The target is the addiction module toxin RelE from an unclassified Spirochaetota bacterium, possibly a single domain of it: MMYHIEIENRCLKELKRLDKKILRKAVDIIENQIALDPYNAKHLTGPYKGMYSYRYGDYRIIYEIIEKRITIIVLRIGHRKNVYDGL

The starting binder is a nanobody (VHH): QVQLVESGGGLVQAGGSLRLSCAASGFTFSSKTMHWYRQAPGKEREWVAAIQPDASNTHYADSVKGRFTISRDNAKNTVYLQMNSLKPEDTAVYYCNVLLLGEDGRSYPYWGQGTQVTVSA

Modelled complex:
């Protein structure tokens, strides 16, 4: 199943600040892993219920799945220590 | 320019086989998931199969599992769909597809022109 990707403006800014190698890996993950199999990631709980966290190295991609529109909203990307701040 | 060119369609009797090909250019083929879709007359376009860059990760719609096999040759920038045990219900135009992420943070689908598959009873 092919999900459409929408990246929120905050997340676009976070992507632009990443080192080029980390950015390239993030885009590959979004396009080839998350967009195809979005439920194969950690389903967050508590205040973040309904969000998903995809891990690669020390980095996390946080997103929501909008099934009605077959769309993934990418909310945040960043280092595991920081990515939940302000979420 | 993204280009996807399907071939290998035709007329085949029920129970028969066909192999579709899709030649791709204009993007880094080896790093992208490739898809097959189909559209029967009067119906919405439906997803059929996907193959991830490492070629061992494949996904299928329930209606084709066990009958269709998706594969890729990254050296030839080509994705294939081997269709076995064909049924009249498989009659459709088959499209190759790739989803590419734009600089605006939105994904955009790219399609080929399609290849007709007709399965007679």
């Amino acid at each position: 199943m092919m999900y459409h990707i929408e990246i929120e403006n905050r997340c676009l800014k976070e992507l632009k600040r990443l080192d080029k190698k980390i950015l390239r890996k993030a885009v590959d993950i979004i396009e080839n892993q998350i967009a195809l199999d979005p439920y194969n990631a950690k389903h967050l709980t508590g205040p973040y219920k309904g969000m998903y966290s995809y891990r690669y190295g020390d980095y996390r991609i946080i997103y929501e799945i909008i099934e009605k529109r077959i769309t993934i909203i990418v909310l945040r990307i960043g280092h595991r220590k920081n990515v939940y701040d302000g979420l | 320019q993204v280009q996807l060119v399907e071939s290998g369609g035709g007329l085949v009797q029920a129970g028969g086989s066909l192999r579709l090909s899709c030649a791709a250019s204009g993007f880094t083929f080896s790093s992208k998931t490739m898809h097959w879709y189909r559209q029967a007359p009067g119906k919405e376009r439906e997803w059929v199969a996907a193959i991830q860059p490492d070629a061992s990760n494949t996904h299928y719609a329930d209606s084709v599992k066990g009958r269709f096999t998706i594969s890729r040759d990254n050296a030839k920038n080509t994705v294939y769909l081997q269709m076995n045990s064909l049924k009249p219900e498989d009659t459709a135009v088959y499209y190759c597809n790739v989803l590419l992420l734009g600089e605006d943070g939105r994904s955009y689908p790219y399609w080929g022109q399609g290849t007709q598959v007709t399965v007679s009873a």

The site comprises the target's N-terminal loop (M1 to Y3), the strand that follows (H4 to I7), and helical residues L12, V27, E31, N32 and L36. At the start, the binder's CDR3 pairs with the strand, CDR1 and CDR2 meet the region around N32, and framework residues help cover M1 and M2. Numbering is sequential along each chain, with no antibody scheme applied.

All structures and binding outcomes here come from computation, and none has been measured. Mutations are always in the binder, and each variant is made from and compared with the best design so far, called the template.

What does Q52->I + L101->I do? In CDR2, Q52 hydrogen-bonds to the backbone of target N32 and packs against L36; in CDR3, L101 lies against target I5, I7 and E31. The pair is predicted to improve binding and becomes the template. I101 keeps the same partners, I52 only grazes N32 and L36, and binder T33 now packs against L36. The glutamine's hydrogen bond seems dispensable, though neither mutation can be credited alone.

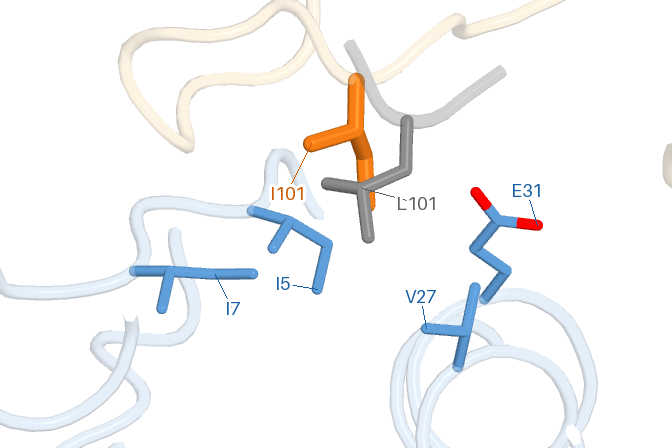
L101->I beside target I5, I7, V27 and E31, with the old side chain in gray, the new one in orange and target residues in blue. Throughout, dashed lines are the polar contacts of just the one model drawn; the discussion ignores those that don't recur across predictions.

How does S31->N + D104->S fare? S31 in CDR1 just brushes target E31 and N32, as D104 in CDR3 does I7 and L12. The variant is a much poorer predicted binder, with no reliable placement on the target. Such faint contacts do not explain a loss this large.

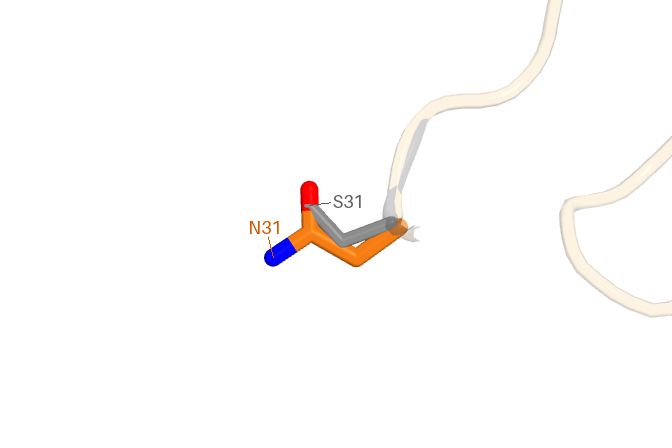
S31->N laid onto the template's pose, with no target residue near enough to draw.

What follows from L99->F + R106->W? In CDR3, L99 rests against target M2 and H4, and R106 against E6. The predicted effect is strongly negative, and the binding arrangement becomes uncertain. The aromatic rings may be too bulky here, and tryptophan gives up a positive charge beside an acidic residue.

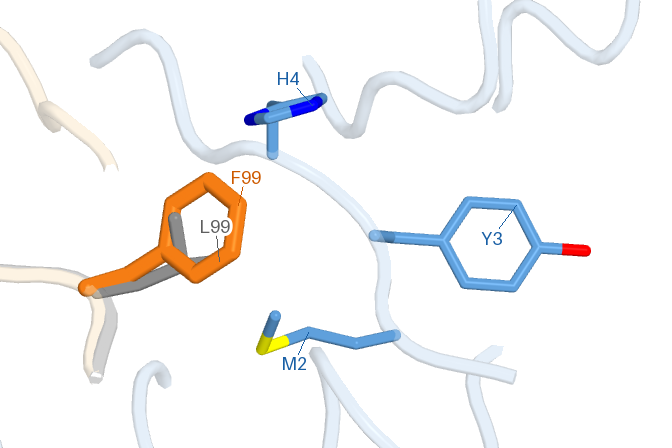
L99->F laid onto the template's pose, near target M2, Y3 and H4.

What about G105->S + S107->Y? G105 makes a backbone hydrogen bond with target I7, while S107 packs against I5 and hydrogen-bonds to its backbone through both main chain and side chain. The pair is expected to reduce affinity sharply, and no dependable complex emerges. Backbones that pair this closely may leave little room for larger side chains.

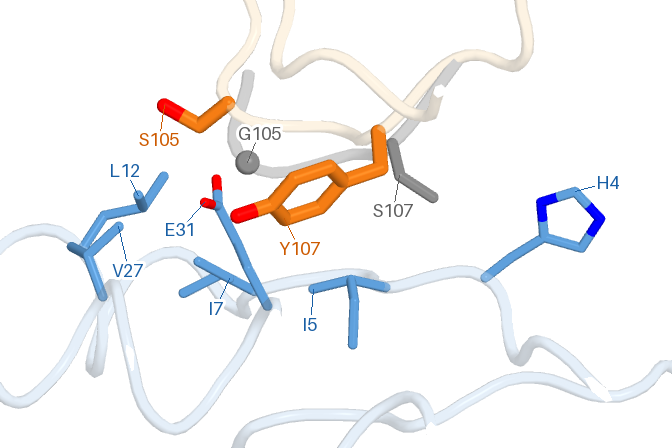
G105->S + S107->Y laid onto the template's pose, with target H4, I5, I7, L12, V27 and E31.

How does I101->V compare? I101 sits against target I5, I7 and E31. Removing one carbon is predicted to impair binding severely, leaving the binder's position unresolved. Valine probably reaches too short a distance to fill this largely hydrophobic patch.

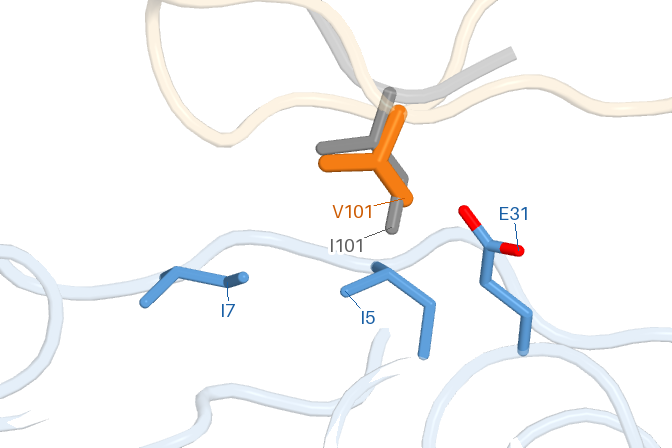
I101->V beside target I5, I7 and E31.

What happens with G105->F + R106->H? G105 bonds to the backbone of target I7, and R106 lies along E6. The variant is a poorer predicted binder. F105 reaches target L12, L15, K16 and L23, but the bond to I7 goes and H106 finds no stable partner. Target I5 loses its packing with binder I101 and its main-chain bond with S107. Binder T33 shifts from L36 to N32, and A50 picks up L36. The new contacts apparently fail to repay the disrupted strand pairing.

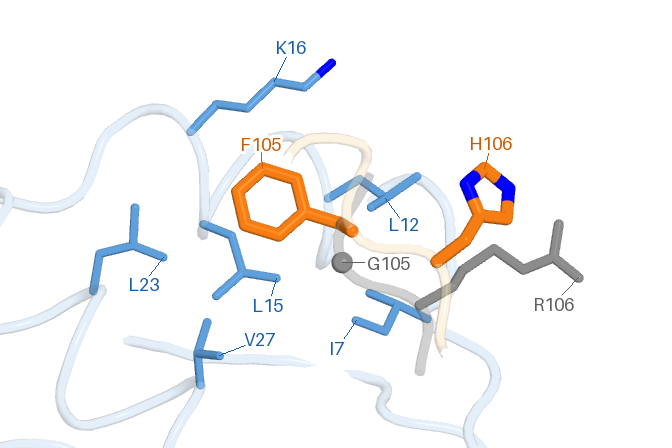
G105->F + R106->H with the old binder laid onto the new pose, near target I7, L12, L15, K16, L23 and V27.

What is the effect of L100->I + I101->L? In CDR3, L100 has no lasting contact with the target, while I101 packs against I5, I7 and E31. The pair is expected to enhance affinity and is carried forward. The restored L101 keeps those partners and adds a hydrogen bond from its backbone to target E31. I100 lightly touches E31, and binder K32 now packs against it too. The loop may settle better around this glutamate, through either mutation or both.

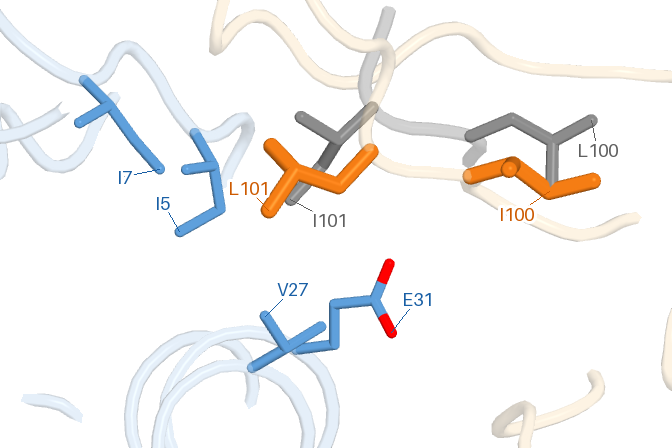
L100->I + I101->L beside target I5, I7, V27 and E31.

How does G105->F + R106->Y turn out? In this template, G105 pairs with the backbone of target I7 and R106 forms a salt bridge with E6. The predicted effect is strongly negative, with no trustworthy model of the complex. Tyrosine cannot supply the charge, and phenylalanine may again disturb the strand pairing.

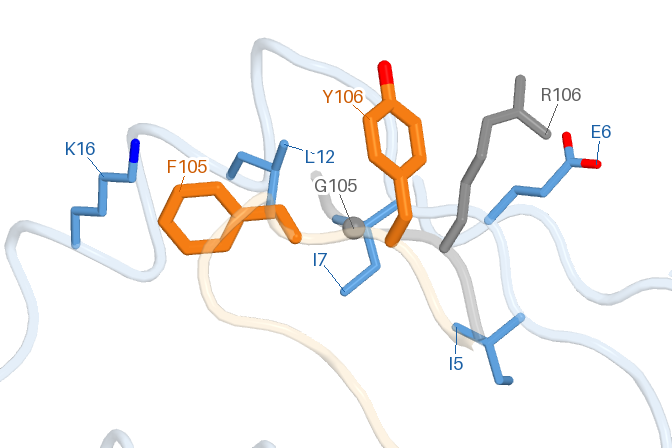
G105->F + R106->Y laid onto the template's pose, with target I5, E6, I7, L12 and K16.

What does K32->Q change? K32 in CDR1 packs against target E31 and forms a salt bridge with it. The mutation is predicted to impair binding. Q32 only skims E31 and N32, suggesting that a neutral, somewhat shorter side chain cannot stand in for lysine opposite this acid.

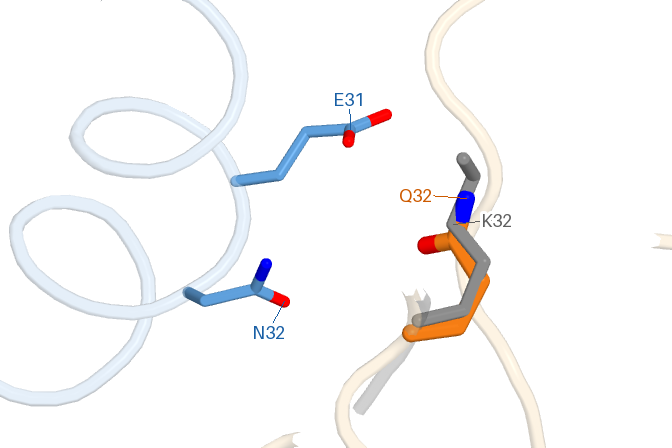
K32->Q beside target E31 and N32.

What comes of R106->H + S107->K? R106 holds the salt bridge to target E6, and S107 packs and hydrogen-bonds at I5. This is a far poorer predicted binder, and its docking is uncertain. Histidine is short and mostly uncharged, while lysine may be too long for the serine's place against the strand.

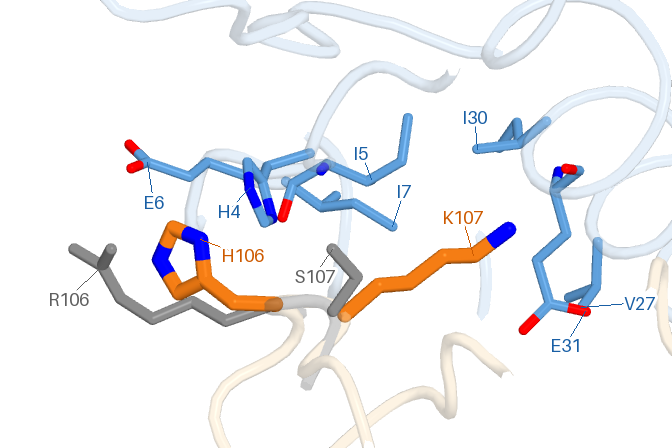
R106->H + S107->K laid onto the template's pose, with target H4 to I7, V27, I30 and E31.

How does the CDR2 pair A50->D + P53->Q behave? A50 makes glancing contact with target L36, and P53 packs against N32. The pair is expected to reduce affinity. Yet D50 hydrogen-bonds to the backbone of target M1, and Q53 bonds to D28 while still packing against N32. Placing a charge near hydrophobic residues, or losing proline's rigidity, may cost more than these bonds return.

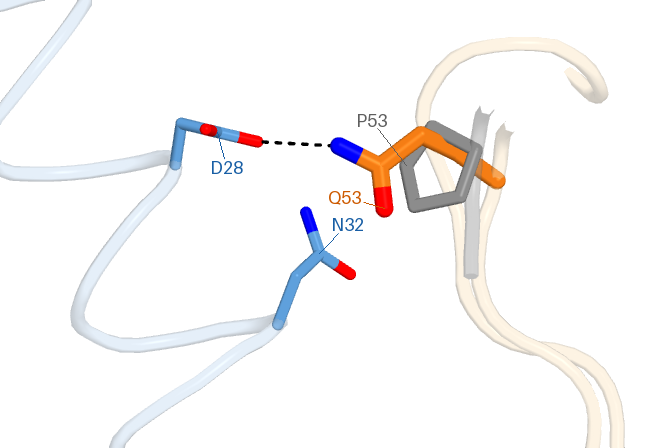
P53->Q beside target D28 and N32.

What does S107->V do by itself? S107 lies against target I5 and bonds to its backbone. The mutation is predicted to impair binding greatly, and no convincing bound arrangement remains. Valine lacks the hydroxyl and adds a branch close to the paired backbones, so both serine's polarity and its small size may matter.

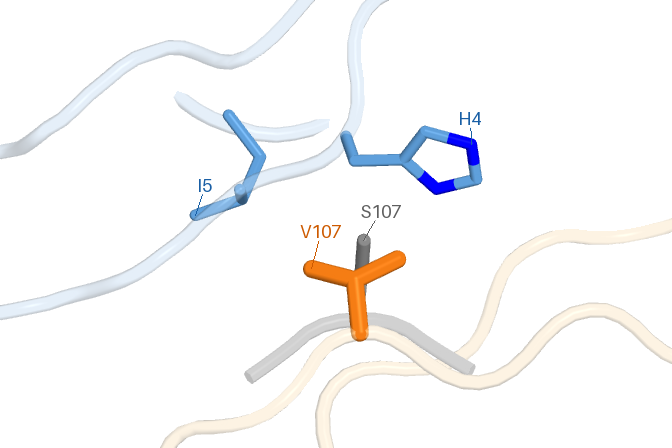
S107->V laid onto the template's pose, near target H4 and I5.

What about A50->G + R106->T? A50 is just within reach of target L36, and R106 pairs with the charge of E6. The predicted effect is heavily negative, and the binder cannot be placed with confidence. Threonine cannot make the salt bridge, a plausible cause, though glycine may also loosen the binder at the base of CDR2.

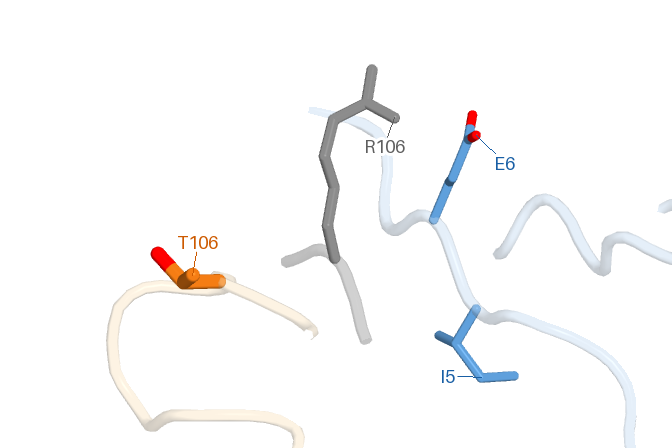
R106->T laid onto the template's pose, near target I5 and E6.

How does H35->L fare? H35, at the end of CDR1, packs against target M2. The variant is a much better predicted binder and becomes the template. L35 has the same partner, so the gain probably lies in the quality of the contact: a nonpolar leucine suits methionine's greasy side chain and avoids burying histidine's polar ring.

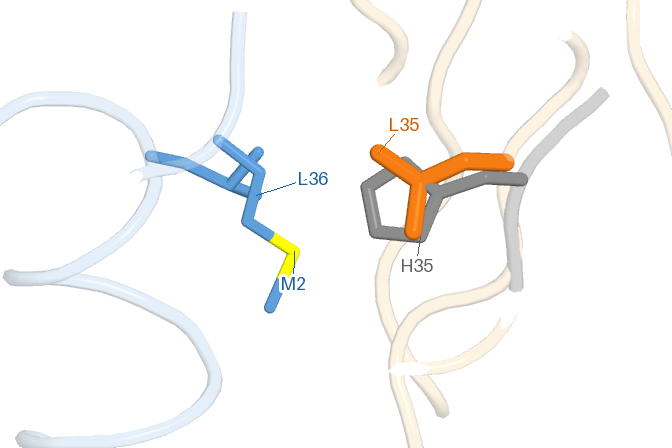
H35->L beside target M2 and L36.

What happens with L35->H + L99->T? Both leucines pack against target M2. The pair is expected to reduce affinity greatly. H35 and T99 still touch M2, but binder T33 no longer does. Undoing the previous mutation could account for much of the loss, so threonine's share is unknown; both changes make the methionine's surroundings more polar.

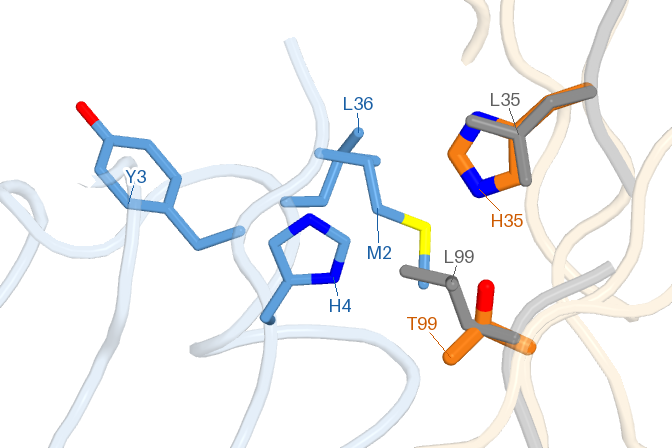
L35->H + L99->T beside target M2, Y3, H4 and L36.

What follows from T33->P + L101->A? T33 in CDR1 packs against target M2 and L36 and hydrogen-bonds to N32 through backbone and side chain. L101 covers I5, I7 and E31, with a backbone bond to E31. The variant is a far poorer predicted binder, lacking a well-defined position on the target. Proline has neither a backbone NH nor a hydroxyl, and alanine would leave the hydrophobic patch largely bare; either could be responsible.

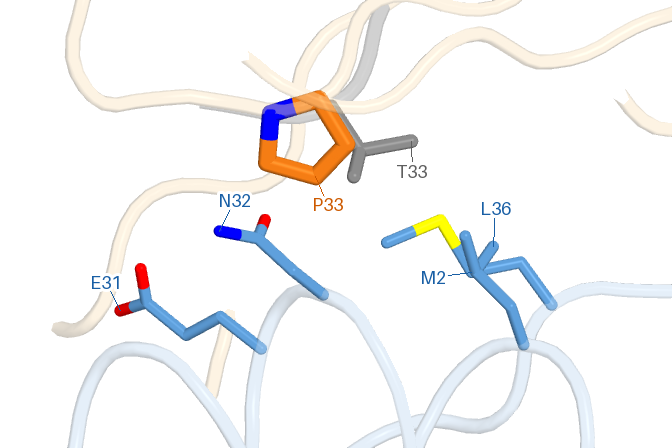
T33->P beside target M2, E31, N32 and L36.

What is the effect of E103->M? E103 in CDR3 has only marginal contact with target L12. Predicted binding is essentially unchanged, and the template stays as it is. M103 is just as distant from L12, so the position probably lies too far out for its chemistry to count.

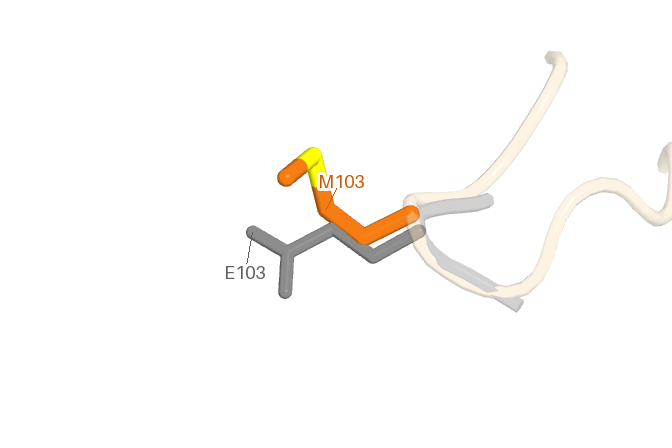
E103->M, with no target residue near enough to draw.

How does L101->V compare on this template? L101 packs against target I5, I7 and E31 and bonds to E31 through its backbone. The predicted effect is negative. V101 keeps I5 and both interactions with E31 but loses I7, again suggesting that valine is too short. This time the complex stays defined, perhaps because the rest of the interface now offers more support.

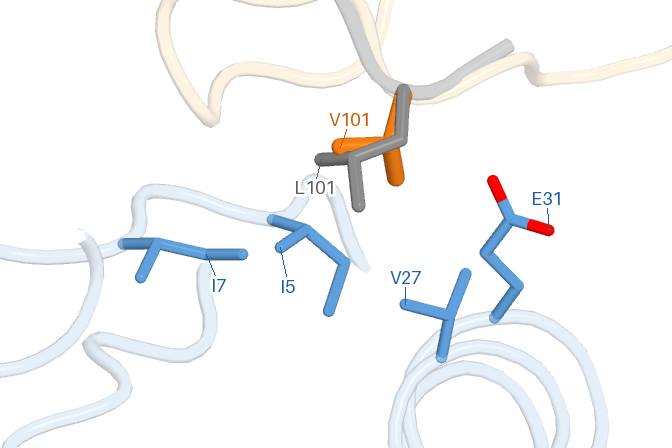
L101->V beside target I5, I7, V27 and E31.

The best design overall carries H35->L + Q52->I + L100->I, with position 101 back at its original leucine. It is a much better predicted binder than the start, and its interface is modelled with confidence: QVQLVESGGGLVQAGGSLRLSCAASGFTFSSKTMLWYRQAPGKEREWVAAIIPDASNTHYADSVKGRFTISRDNAKNTVYLQMNSLKPEDTAVYYCNVLILGEDGRSYPYWGQGTQVTVSA

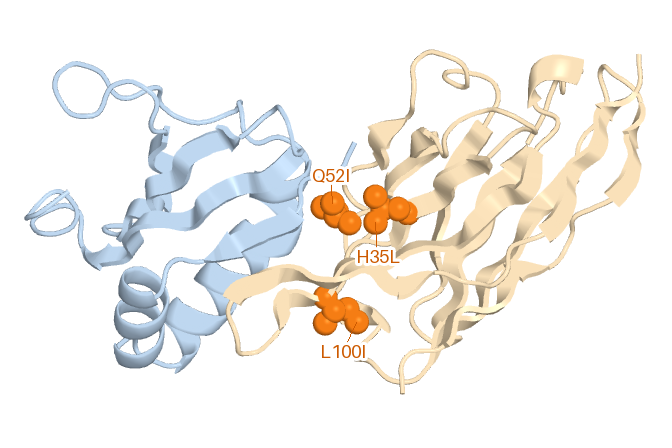
The whole final complex, with the target in pale blue, the binder in pale orange and the side chains that differ from the start as orange spheres.

For this target, the predictions favor a nonpolar setting for M2, provided by binder L35 and L99 with help from T33, while W47 covers M1. Leucine in place of histidine at 35 is the clearest single gain. The patch formed by target I5, I7 and E31 calls for a hydrophobic residue of leucine's or isoleucine's size at binder position 101.

Along the target's strand, the predictions favor keeping binder G105 and S107 paired with the backbones of I7 and I5, with a small hydroxyl-bearing side chain at 107. They also favor positive charges opposite the glutamates, binder K32 for E31 and R106 for E6, although R106 and G105 are only ever changed alongside another mutation. Binder S31, T33 and P53 hold target N32 through hydrogen bonds and packing.

The changes to avoid, by these predictions, are shortening 101, neutralizing 32, making the surroundings of target M2 more polar, and putting larger side chains on the strand-pairing residues. New contacts at the rim are no assurance of better predicted binding, especially when they come at the expense of that pairing.